The target was tetrahydromethanopterin S-methyltransferase subunit A from the TACK group.

Target sequence: MPETDRKILKVKPPPEYPPEDGSYLRGNDLSPAAVCVLLHTFYDKIPPYLKELVKTSIESGAALAGYLQTENVGIEKIICNIVANPNIRYLIVCGVESSGHQPGQTLQALVDNGVDEKRMIIGAEAPTPYLYNIPLEAIKRFRKQITLVNLALLEDVTLARRPEVIKEAVRCCYQEEPTQFMRWTLYDLGAFPEEALCFKITWRIEKPWAVLSQKEAEIIKKLDKEIERTRQKKEKRKEDEELLKLLKPQNSSK

Starting minibinder sequence: MWDRDEEEQQIRMFFYNMYFKVWDYQRELIEKGDYDEEDKEELRELFNILIDLYEELIEEAKRRR

Here is the predicted structure of the unmutated complex.
Amino acid sequence: MPETDRKILKVKPPPEYPPEDGSYLRGNDLSPAAVCVLLHTFYDKIPPYLKELVKTSIESGAALAGYLQTENVGIEKIICNIVANPNIRYLIVCGVESSGHQPGQTLQALVDNGVDEKRMIIGAEAPTPYLYNIPLEAIKRFRKQITLVNLALLEDVTLARRPEVIKEAVRCCYQEEPTQFMRWTLYDLGAFPEEALCFKITWRIEKPWAVLSQKEAEIIKKLDKEIERTRQKKEKRKEDEELLKLLKPQNSSK
Amino acid sequence: MWDRDEEEQQIRMFFYNMYFKVWDYQRELIEKGDYDEEDKEELRELFNILIDLYEELIEEAKRRR
Repeated sequence: MPETDRKILKVKPPPEYPPEDGSYLRGNDLSPAAVCVLLHTFYDKIPPYLKELVKTSIESGAALAGYLQTENVGIEKIICNIVANPNIRYLIVCGVESSGHQPGQTLQALVDNGVDEKRMIIGAEAPTPYLYNIPLEAIKRFRKQITLVNLALLEDVTLARRPEVIKEAVRCCYQEEPTQFMRWTLYDLGAFPEEALCFKITWRIEKPWAVLSQKEAEIIKKLDKEIERTRQKKEKRKEDEELLKLLKPQNSSK
Repeated sequence: MWDRDEEEQQIRMFFYNMYFKVWDYQRELIEKGDYDEEDKEELRELFNILIDLYEELIEEAKRRR
């Protein structure tokens, strides 16, 4: 009998959803899709065409749509917000990859390989791809709950910047029947069958003047010293490289 | 599930703020167009120092319970 029960089960997210604040818009809480717009600039210089991707994502029916800049904190926030809404089964990645942070490559590595015992994302090429501020169970839940639709890895990277492509991806996630979208087969899987996981990691950003303990003050001094040592080491390296250029022959001809 | 103990949360928030200090240094290098593979390794070393300090603080807080 081919006409089976085709109800797509949805759940109401908890009142705390989305638990992390950020540069995102909230749309349909029952949507199967969230959209992550890779951001290669800083938040005060977001190009209009990337802002259009966020707007189009929400208008097309995404549950959340926002920017991802960093390979660590940004990904932790995405995980927190997604696992708090079991209805979200797809994360669509679009926008422009940052060469320094490589958050799109890092997200793909996370989904493919997970993390090691130090919470480092296995196979990530970014410098600090650590998910240290969230529990391992949240990471495992994220990897089970969503399928990554990573448009930033397509041969034609311009497809990741076209609002109509994002709109079509979201539309395919809404379908009751398997629907082909490029190399992905998308449809509305319904809510993930486990309860929402809801927690917050970014308290200090809202209260930067909290009083420090003596131990915390010592750690700040150590960190500042190590950063300065690293900066001075780089400056010396650049000076040595400049000296080598001045010592090289200018003309190697006869 | 990790513990929501207030002291552990405070240590995590403190470490998160310090995390932004390392990130600000990386941002500085990228904005200058002066970010290479050796810089990636130096940032990993800096971050590993932070991880070690964070783990020590968390474990100490757990032992005091």

Every structure and outcome here reflects how a structure prediction model saw the interface, not a laboratory measurement.

The first design, N17S/D34F/E42Q, scored far below the starting binder and could not be placed on the target with confidence. Asp34, in the loop between the binder's two helices, had formed salt bridges with target Lys234 and Lys238, which phenylalanine cannot make. Binder Glu42 had rested against target Thr230 and Lys233, while Asn17 made little contact. Loss of the loop charge was a plausible cause, though it was not isolated.

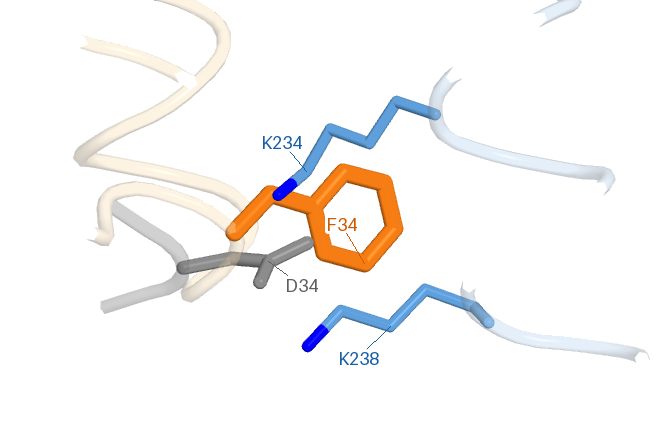
D34F overlaid on the earlier pose, with the old side chain gray, the new one orange, and target Lys234 and Lys238 blue. The close-ups each come from a single predicted structure, whose polar contacts are dashed; the description keeps to bonds found in a majority of the models.

E42G/N48F/Y54W scored about level with the starting binder, which remained the working design. In helix 2, Gly42 gave up most of the contact with target Thr230 and Lys233, suggesting that the glutamate was dispensable. Phe48 replaced a hydrogen bond to target Tyr130 with packing, and Trp54 lay against target Tyr132 as the tyrosine had.

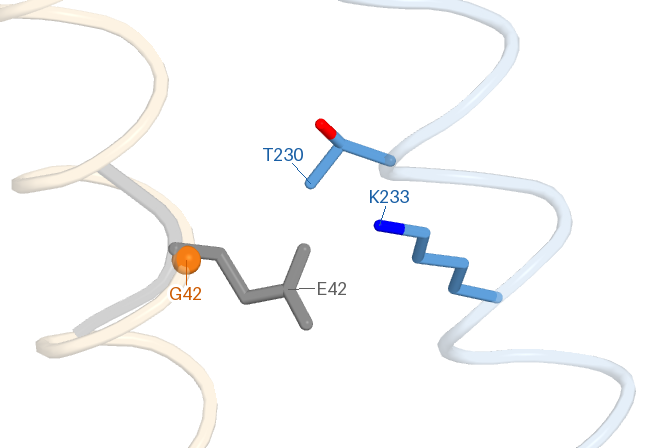
E42G beside target Thr230 and Lys233.

F15L/N17R/L43M was predicted to bind more tightly and became the working design. In helix 1, Asn17 had only grazed target Ile205, whereas the longer Arg17 lay against target Pro208 and hydrogen-bonded to the backbone of Pro208 and Ala210. Arginine is well suited to reaching exposed loop carbonyls, making it the likeliest contributor. Neither residue at binder position 15 made a lasting contact, and Met43 lost the leucine's packing against target Pro127.

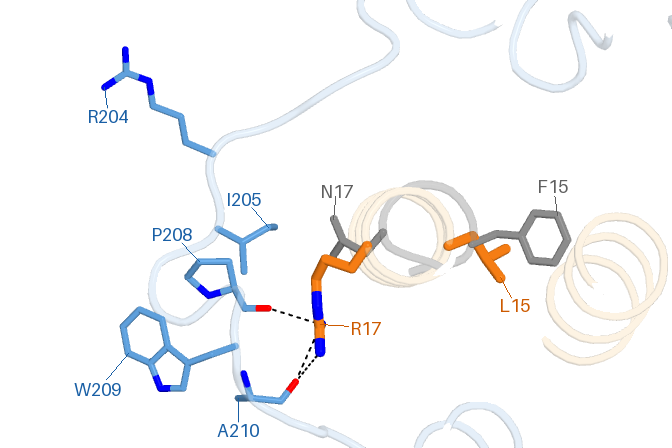
N17R and F15L, with the target segment from Arg204 to Ala210.

R4K/Q9L/R27Q/E55L was a far poorer predicted binder and was dropped. Leu55 retained little of the glutamate's contact with target Tyr132, and a salt bridge between binder Asp52 and target Lys118 disappeared. However, Gln27 kept target Phe42 and added a hydrogen bond to His101, Leu9 stayed on target Trp203, and Lys4 lost only a marginal contact. These modest changes did not readily explain so large a decline.

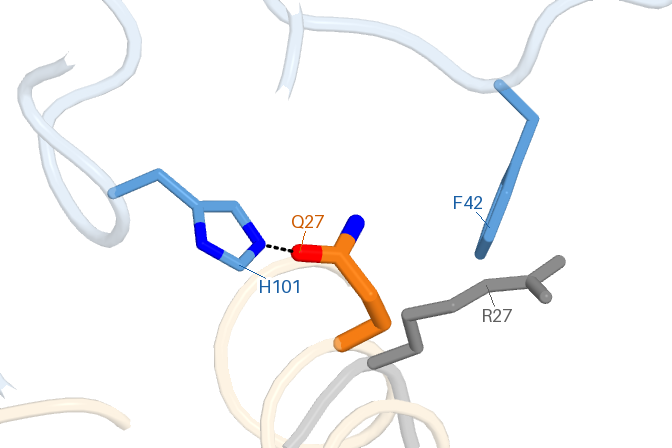
R27Q near target Phe42 and His101.

Y19L/R27D/E31R/Y35F scored above the working design and replaced it. Leu19 gave up the tyrosine's contacts with target Asn72 and Val73, but binder Trp23 now packed against both, perhaps using room left by the smaller residue. Asp27 lost the contact with target Phe42, Arg31 maintained one, and position 35 remained peripheral. Binder Lys40 also gained a hydrogen bond to the backbone of target Glu125. No single mutation could be credited.

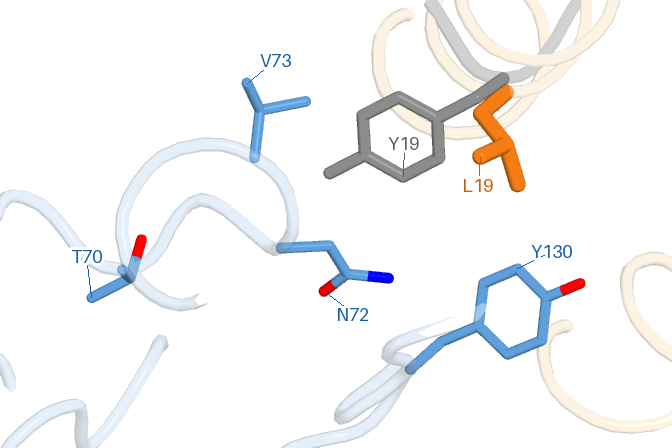
Y19L among target Thr70, Asn72, Val73 and Tyr130.

The combination D27A/D34M/F47L/Y54K was predicted to be damaging. Met34 preserved the backbone hydrogen bond to target Lys234 but lost the salt bridges to Lys234 and Lys238, again suggesting that this basic patch favors an acidic partner. Ala27 made no stable contact, while Leu47 and Lys54 still reached target Thr128 and Tyr132, respectively, although both had replaced aromatic rings.

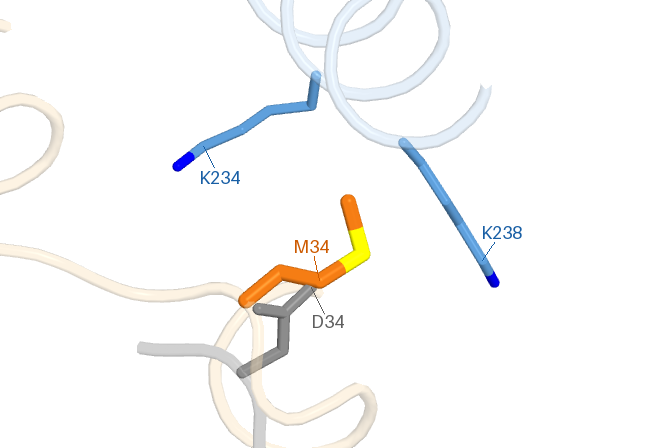
D34M facing target Lys234 and Lys238.

With Q9W/L50Y, the binder was predicted to bind much more weakly. Leu50 in helix 2 had made a hydrophobic contact with target Leu223, whereas Tyr50 found no consistent partner. In helix 1, Trp9 lay against target Arg204 instead of Trp203. The larger, more polar tyrosine may have fitted poorly against the target helix, though either mutation could have disturbed the pose.

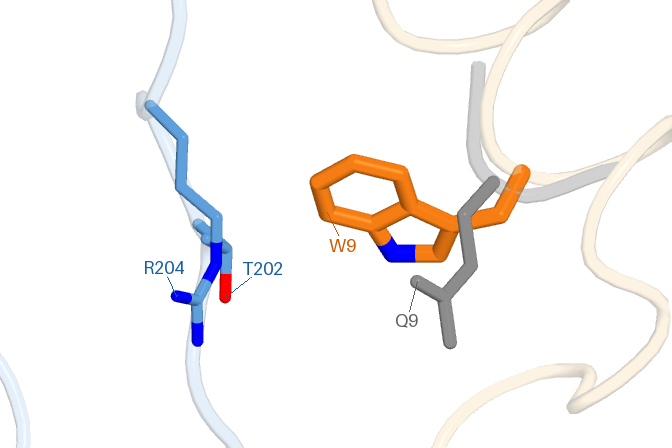
Q9W near target Thr202 and Arg204, with the old binder overlaid on the new pose.

Q10M/D27F/E38D/R44Q scored far below the working design. Arg44 in helix 2 had hydrogen-bonded to the backbone of target Ala126 and packed against Pro127, and the shorter Gln44 did neither. Met10 lost the glutamine's contacts with target Ile205 and Leu212. These losses seemed the likelier causes, since Asp38 kept the salt bridge to target Arg237 and Phe27 gained packing against target His101.

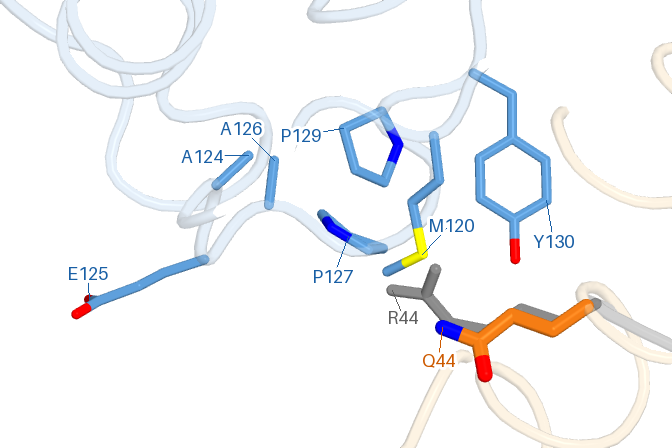
R44Q with target Met120, Ala126, Pro127 and Tyr130.

K21M/R31Y/Y54W/L57Q was expected to be a weaker binder. Met21 spread across target Ile220, Leu223, Asp224 and Ile227 but could not keep the lysine's salt bridge to Asp224. The polar Gln57 held on to target Ile219 while losing Lys215 and Glu216. Tyr31 and Trp54 kept their predecessors' partners. Broader packing at position 21 apparently did not offset the losses.

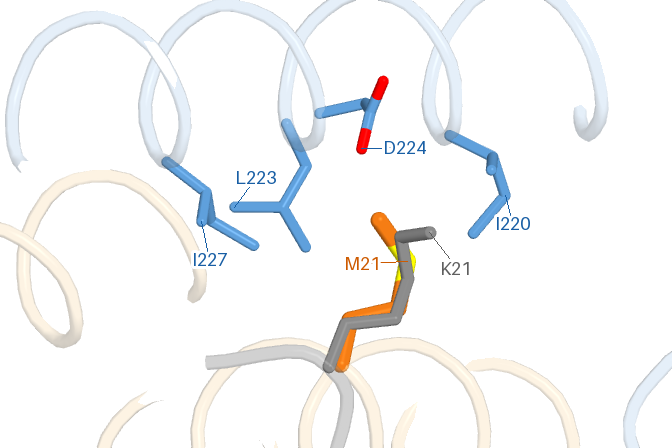
K21M against target Ile220, Leu223, Asp224 and Ile227.

Q9L/M13F/F20R/L29M gave a poorer predicted binder. The flexible Met13 in helix 1 had contacted target Thr202, Trp203 and Ile205, while Phe13 reached only Ile205, possibly because a rigid ring adapted less well to that surface. Leu9 and Met29 preserved contacts with target Trp203 and Lys234, respectively, and position 20 had no regular partner before or after.

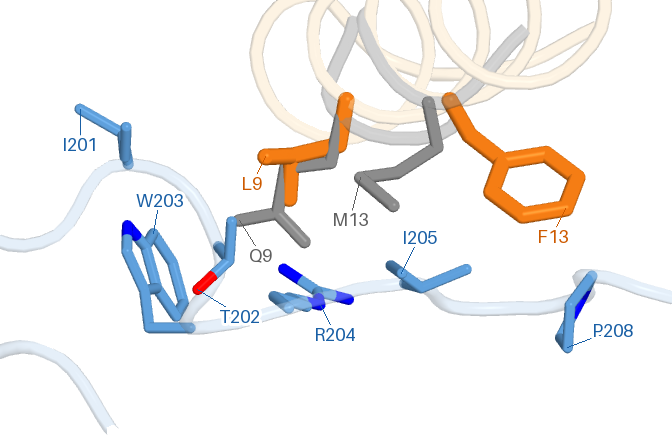
M13F and Q9L near target Thr202, Trp203 and Ile205.

The helix 1 pair L15F/Y16N was predicted to bind more weakly. Tyr16 had packed against target Val73, Asn133 and Thr202 and hydrogen-bonded to Glu76 and Asn133. Of these interactions, the small Asn16 kept only the bond to Asn133, although it also met target Trp203. Phe15 restored the starting residue and contacted target Tyr132, as Leu15 by now did, so loss of the tyrosine was the more probable cause.

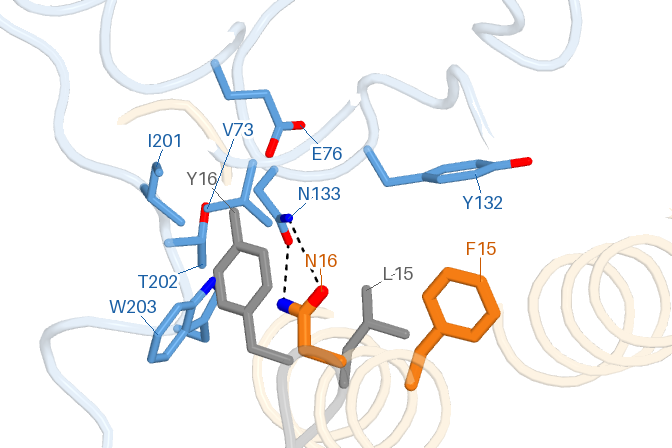
Y16N and L15F with target Val73, Glu76, Tyr132, Asn133 and Trp203.

M18Y/D27S was predicted to be severely damaging. Met18 had sat against the hydrophobic target residues Ile220 and Leu223. Tyr18 kept Ile220 but left Leu223 and hydrogen-bonded to target Glu216. Because Ser27, like the aspartate, only brushed target His101, the result suggested that a bulky ring with a polar tip suited position 18 poorly.

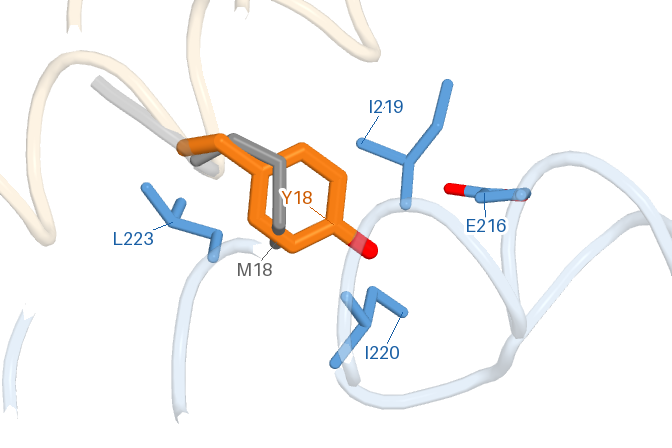
M18Y beside target Glu216, Ile219, Ile220 and Leu223.

M13Y/Y25W/L53W/E60D was expected to be a much weaker binder. Tyr13 lost target Thr202 and Trp203, as Phe13 had, and Trp25 exchanged target Ile227 for Thr230. In helix 2, Trp53 added target Leu223 and Asp60 formed a salt bridge with target Lys215. Despite these gains, the combined aromatic bulk may have kept the helices from seating well.

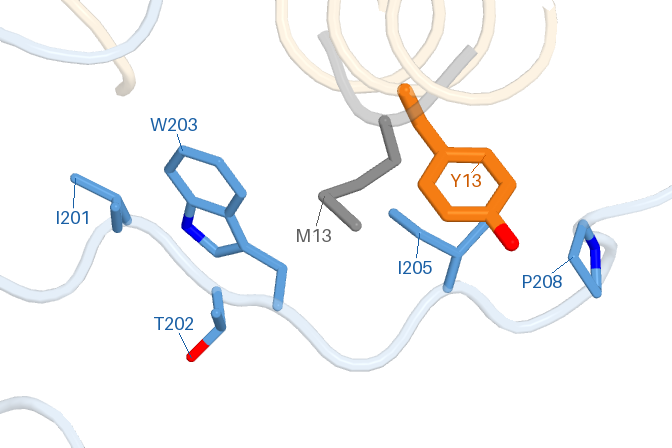
M13Y near target Thr202, Trp203, Ile205 and Pro208.

I11L/L19R/L46E scored far below the working design, and no reliable bound arrangement emerged. Leu46 in helix 2 had packed against target Glu226, Ile227 and Thr230, so a glutamate there would put negative charge beside both an acid and a hydrophobic side chain. Binder positions 11 and 19 had made only slight contact, but the new charge of Arg19 could also have contributed.

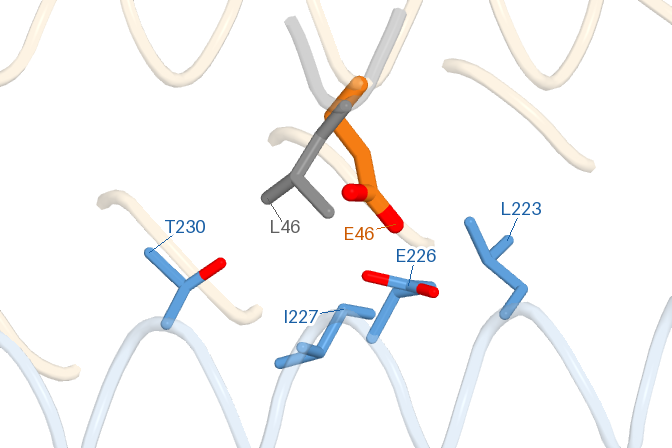
L46E overlaid on the earlier pose, with target Leu223, Glu226, Ile227 and Thr230.

Q9R/M43V/E55D was predicted to be tolerated, scoring about the same, and was not carried forward. Val43 gained nonpolar contact with target Pro127, while Arg9 left target Trp203 and the shorter Asp55 left target Tyr132. Either the changes offset one another or these contacts mattered little.

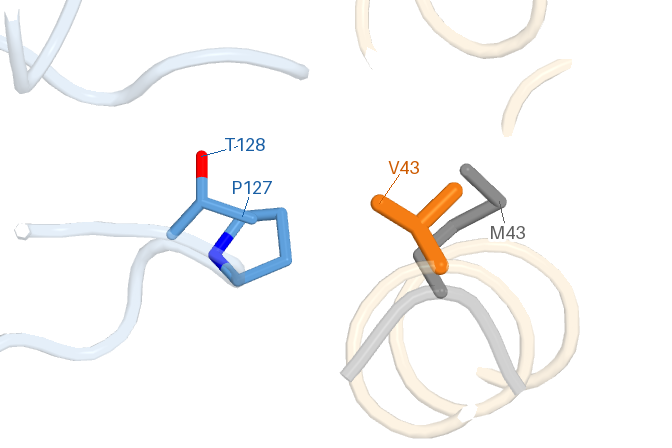
M43V next to target Pro127 and Thr128.

L15D/L57S produced a far poorer predicted binder. Leu15 in helix 1 had rested on target Tyr132, and Asp15 made no lasting contact. Leu57 in helix 2 had packed against target Lys215, Glu216 and Ile219, a surface that Ser57 scarcely reached. Both mutations replaced hydrophobic packing with a short polar side chain, and their effects could not be separated.

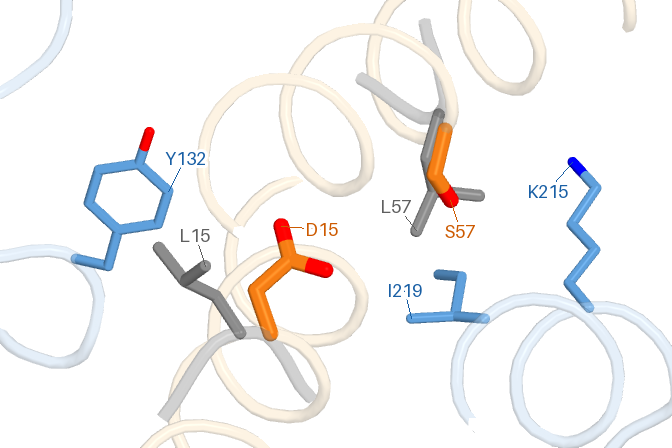
L57S and L15D with target Tyr132, Lys215 and Ile219, the old binder overlaid on the new pose.

For R17E/F20W, binding was predicted to be much weaker. Glu17 lost the arginine's packing and backbone hydrogen bond at target Pro208, as expected for a carboxylate, which cannot donate a hydrogen bond to a carbonyl. Trp20, like Phe20, had no consistent partner. This supported a role for binder Arg17 without excluding a cost from the tryptophan.

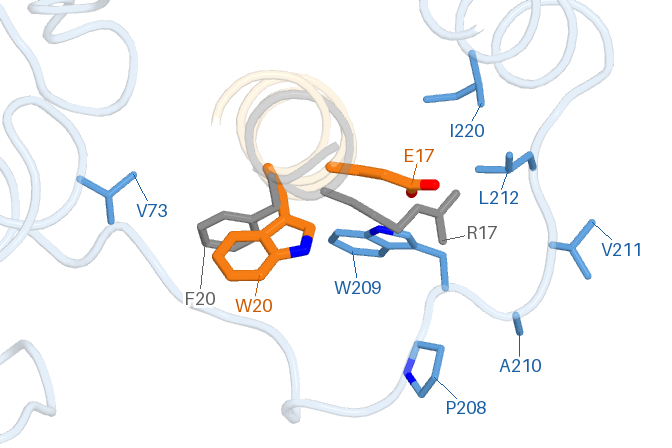
R17E and F20W with target Val73, Pro208, Ala210 and Leu212.

M13I/L50V was predicted to be advantageous and became the working design. Val50 preserved the contact with target Leu223 using a smaller aliphatic side chain. Ile13 gave up the methionine's packing and only grazed target Arg204, so the earlier results with aromatic residues here may have reflected bulk more than lost contacts. Binder Phe14 and Arg17 gained contact with target Leu212, and binder Arg12 with target Tyr132, while some other contacts lapsed. The compact side chains may have let the helices settle differently, but their own contacts did not explain the gain.

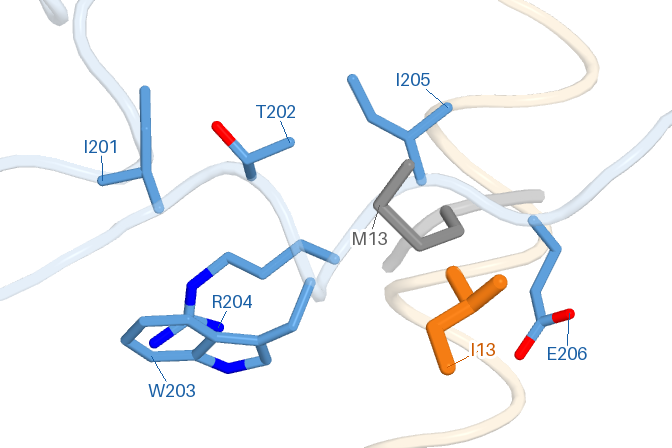
M13I near target Thr202, Trp203, Arg204 and Ile205.

This design was the best overall and scored far above the starting binder, with a confidently predicted interface. It carried M13I/F15L/N17R/Y19L/R27D/E31R/Y35F/L43M/L50V.

Final sequence: MWDRDEEEQQIRIFLYRMLFKVWDYQDELIRKGDFDEEDKEEMRELFNIVIDLYEELIEEAKRRR

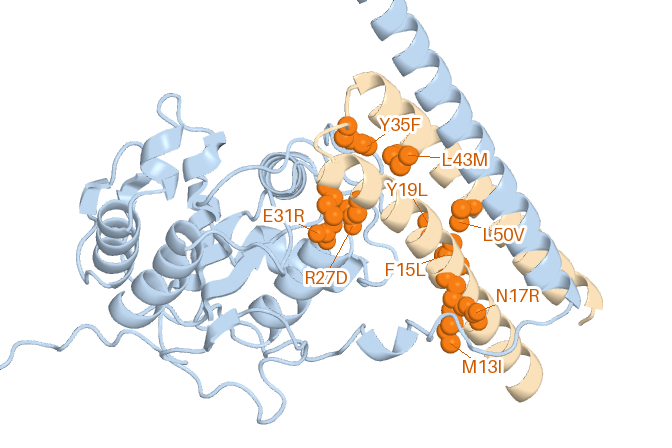
The final complex, with the target pale blue, the binder pale orange, and side chains that differ from the start shown as orange spheres.

Because mutations were always combined, the preferences at individual positions remained inferences. The predictions favored a largely hydrophobic binder face, formed by Phe14, Met18, Tyr25, Leu46, Val50, Leu53 and Leu57, against the target helix bearing Ile219, Ile220, Leu223 and Ile227. Complementary charges accompanied it: binder Lys21 paired with target Asp224, and the binder acids Asp34, Asp36, Glu38 and Asp39 met the basic patch of target Lys234, Arg237 and Lys238.

At the target loops, the predictions favored long hydrogen-bond donors, binder Arg17 and Arg44, that could reach the backbone. They also favored aromatic or aliphatic packing, with binder Leu15 and Tyr16 around target Tyr132 and Asn133, and binder Trp23 on target Asn72 and Val73. The changes they suggested avoiding were aromatic rings at binder positions 13, 18 and 50, acids at 15, 17 and 46, polar residues at 57, shorter side chains at 16 and 44, and removal of the charge at 21 or 34.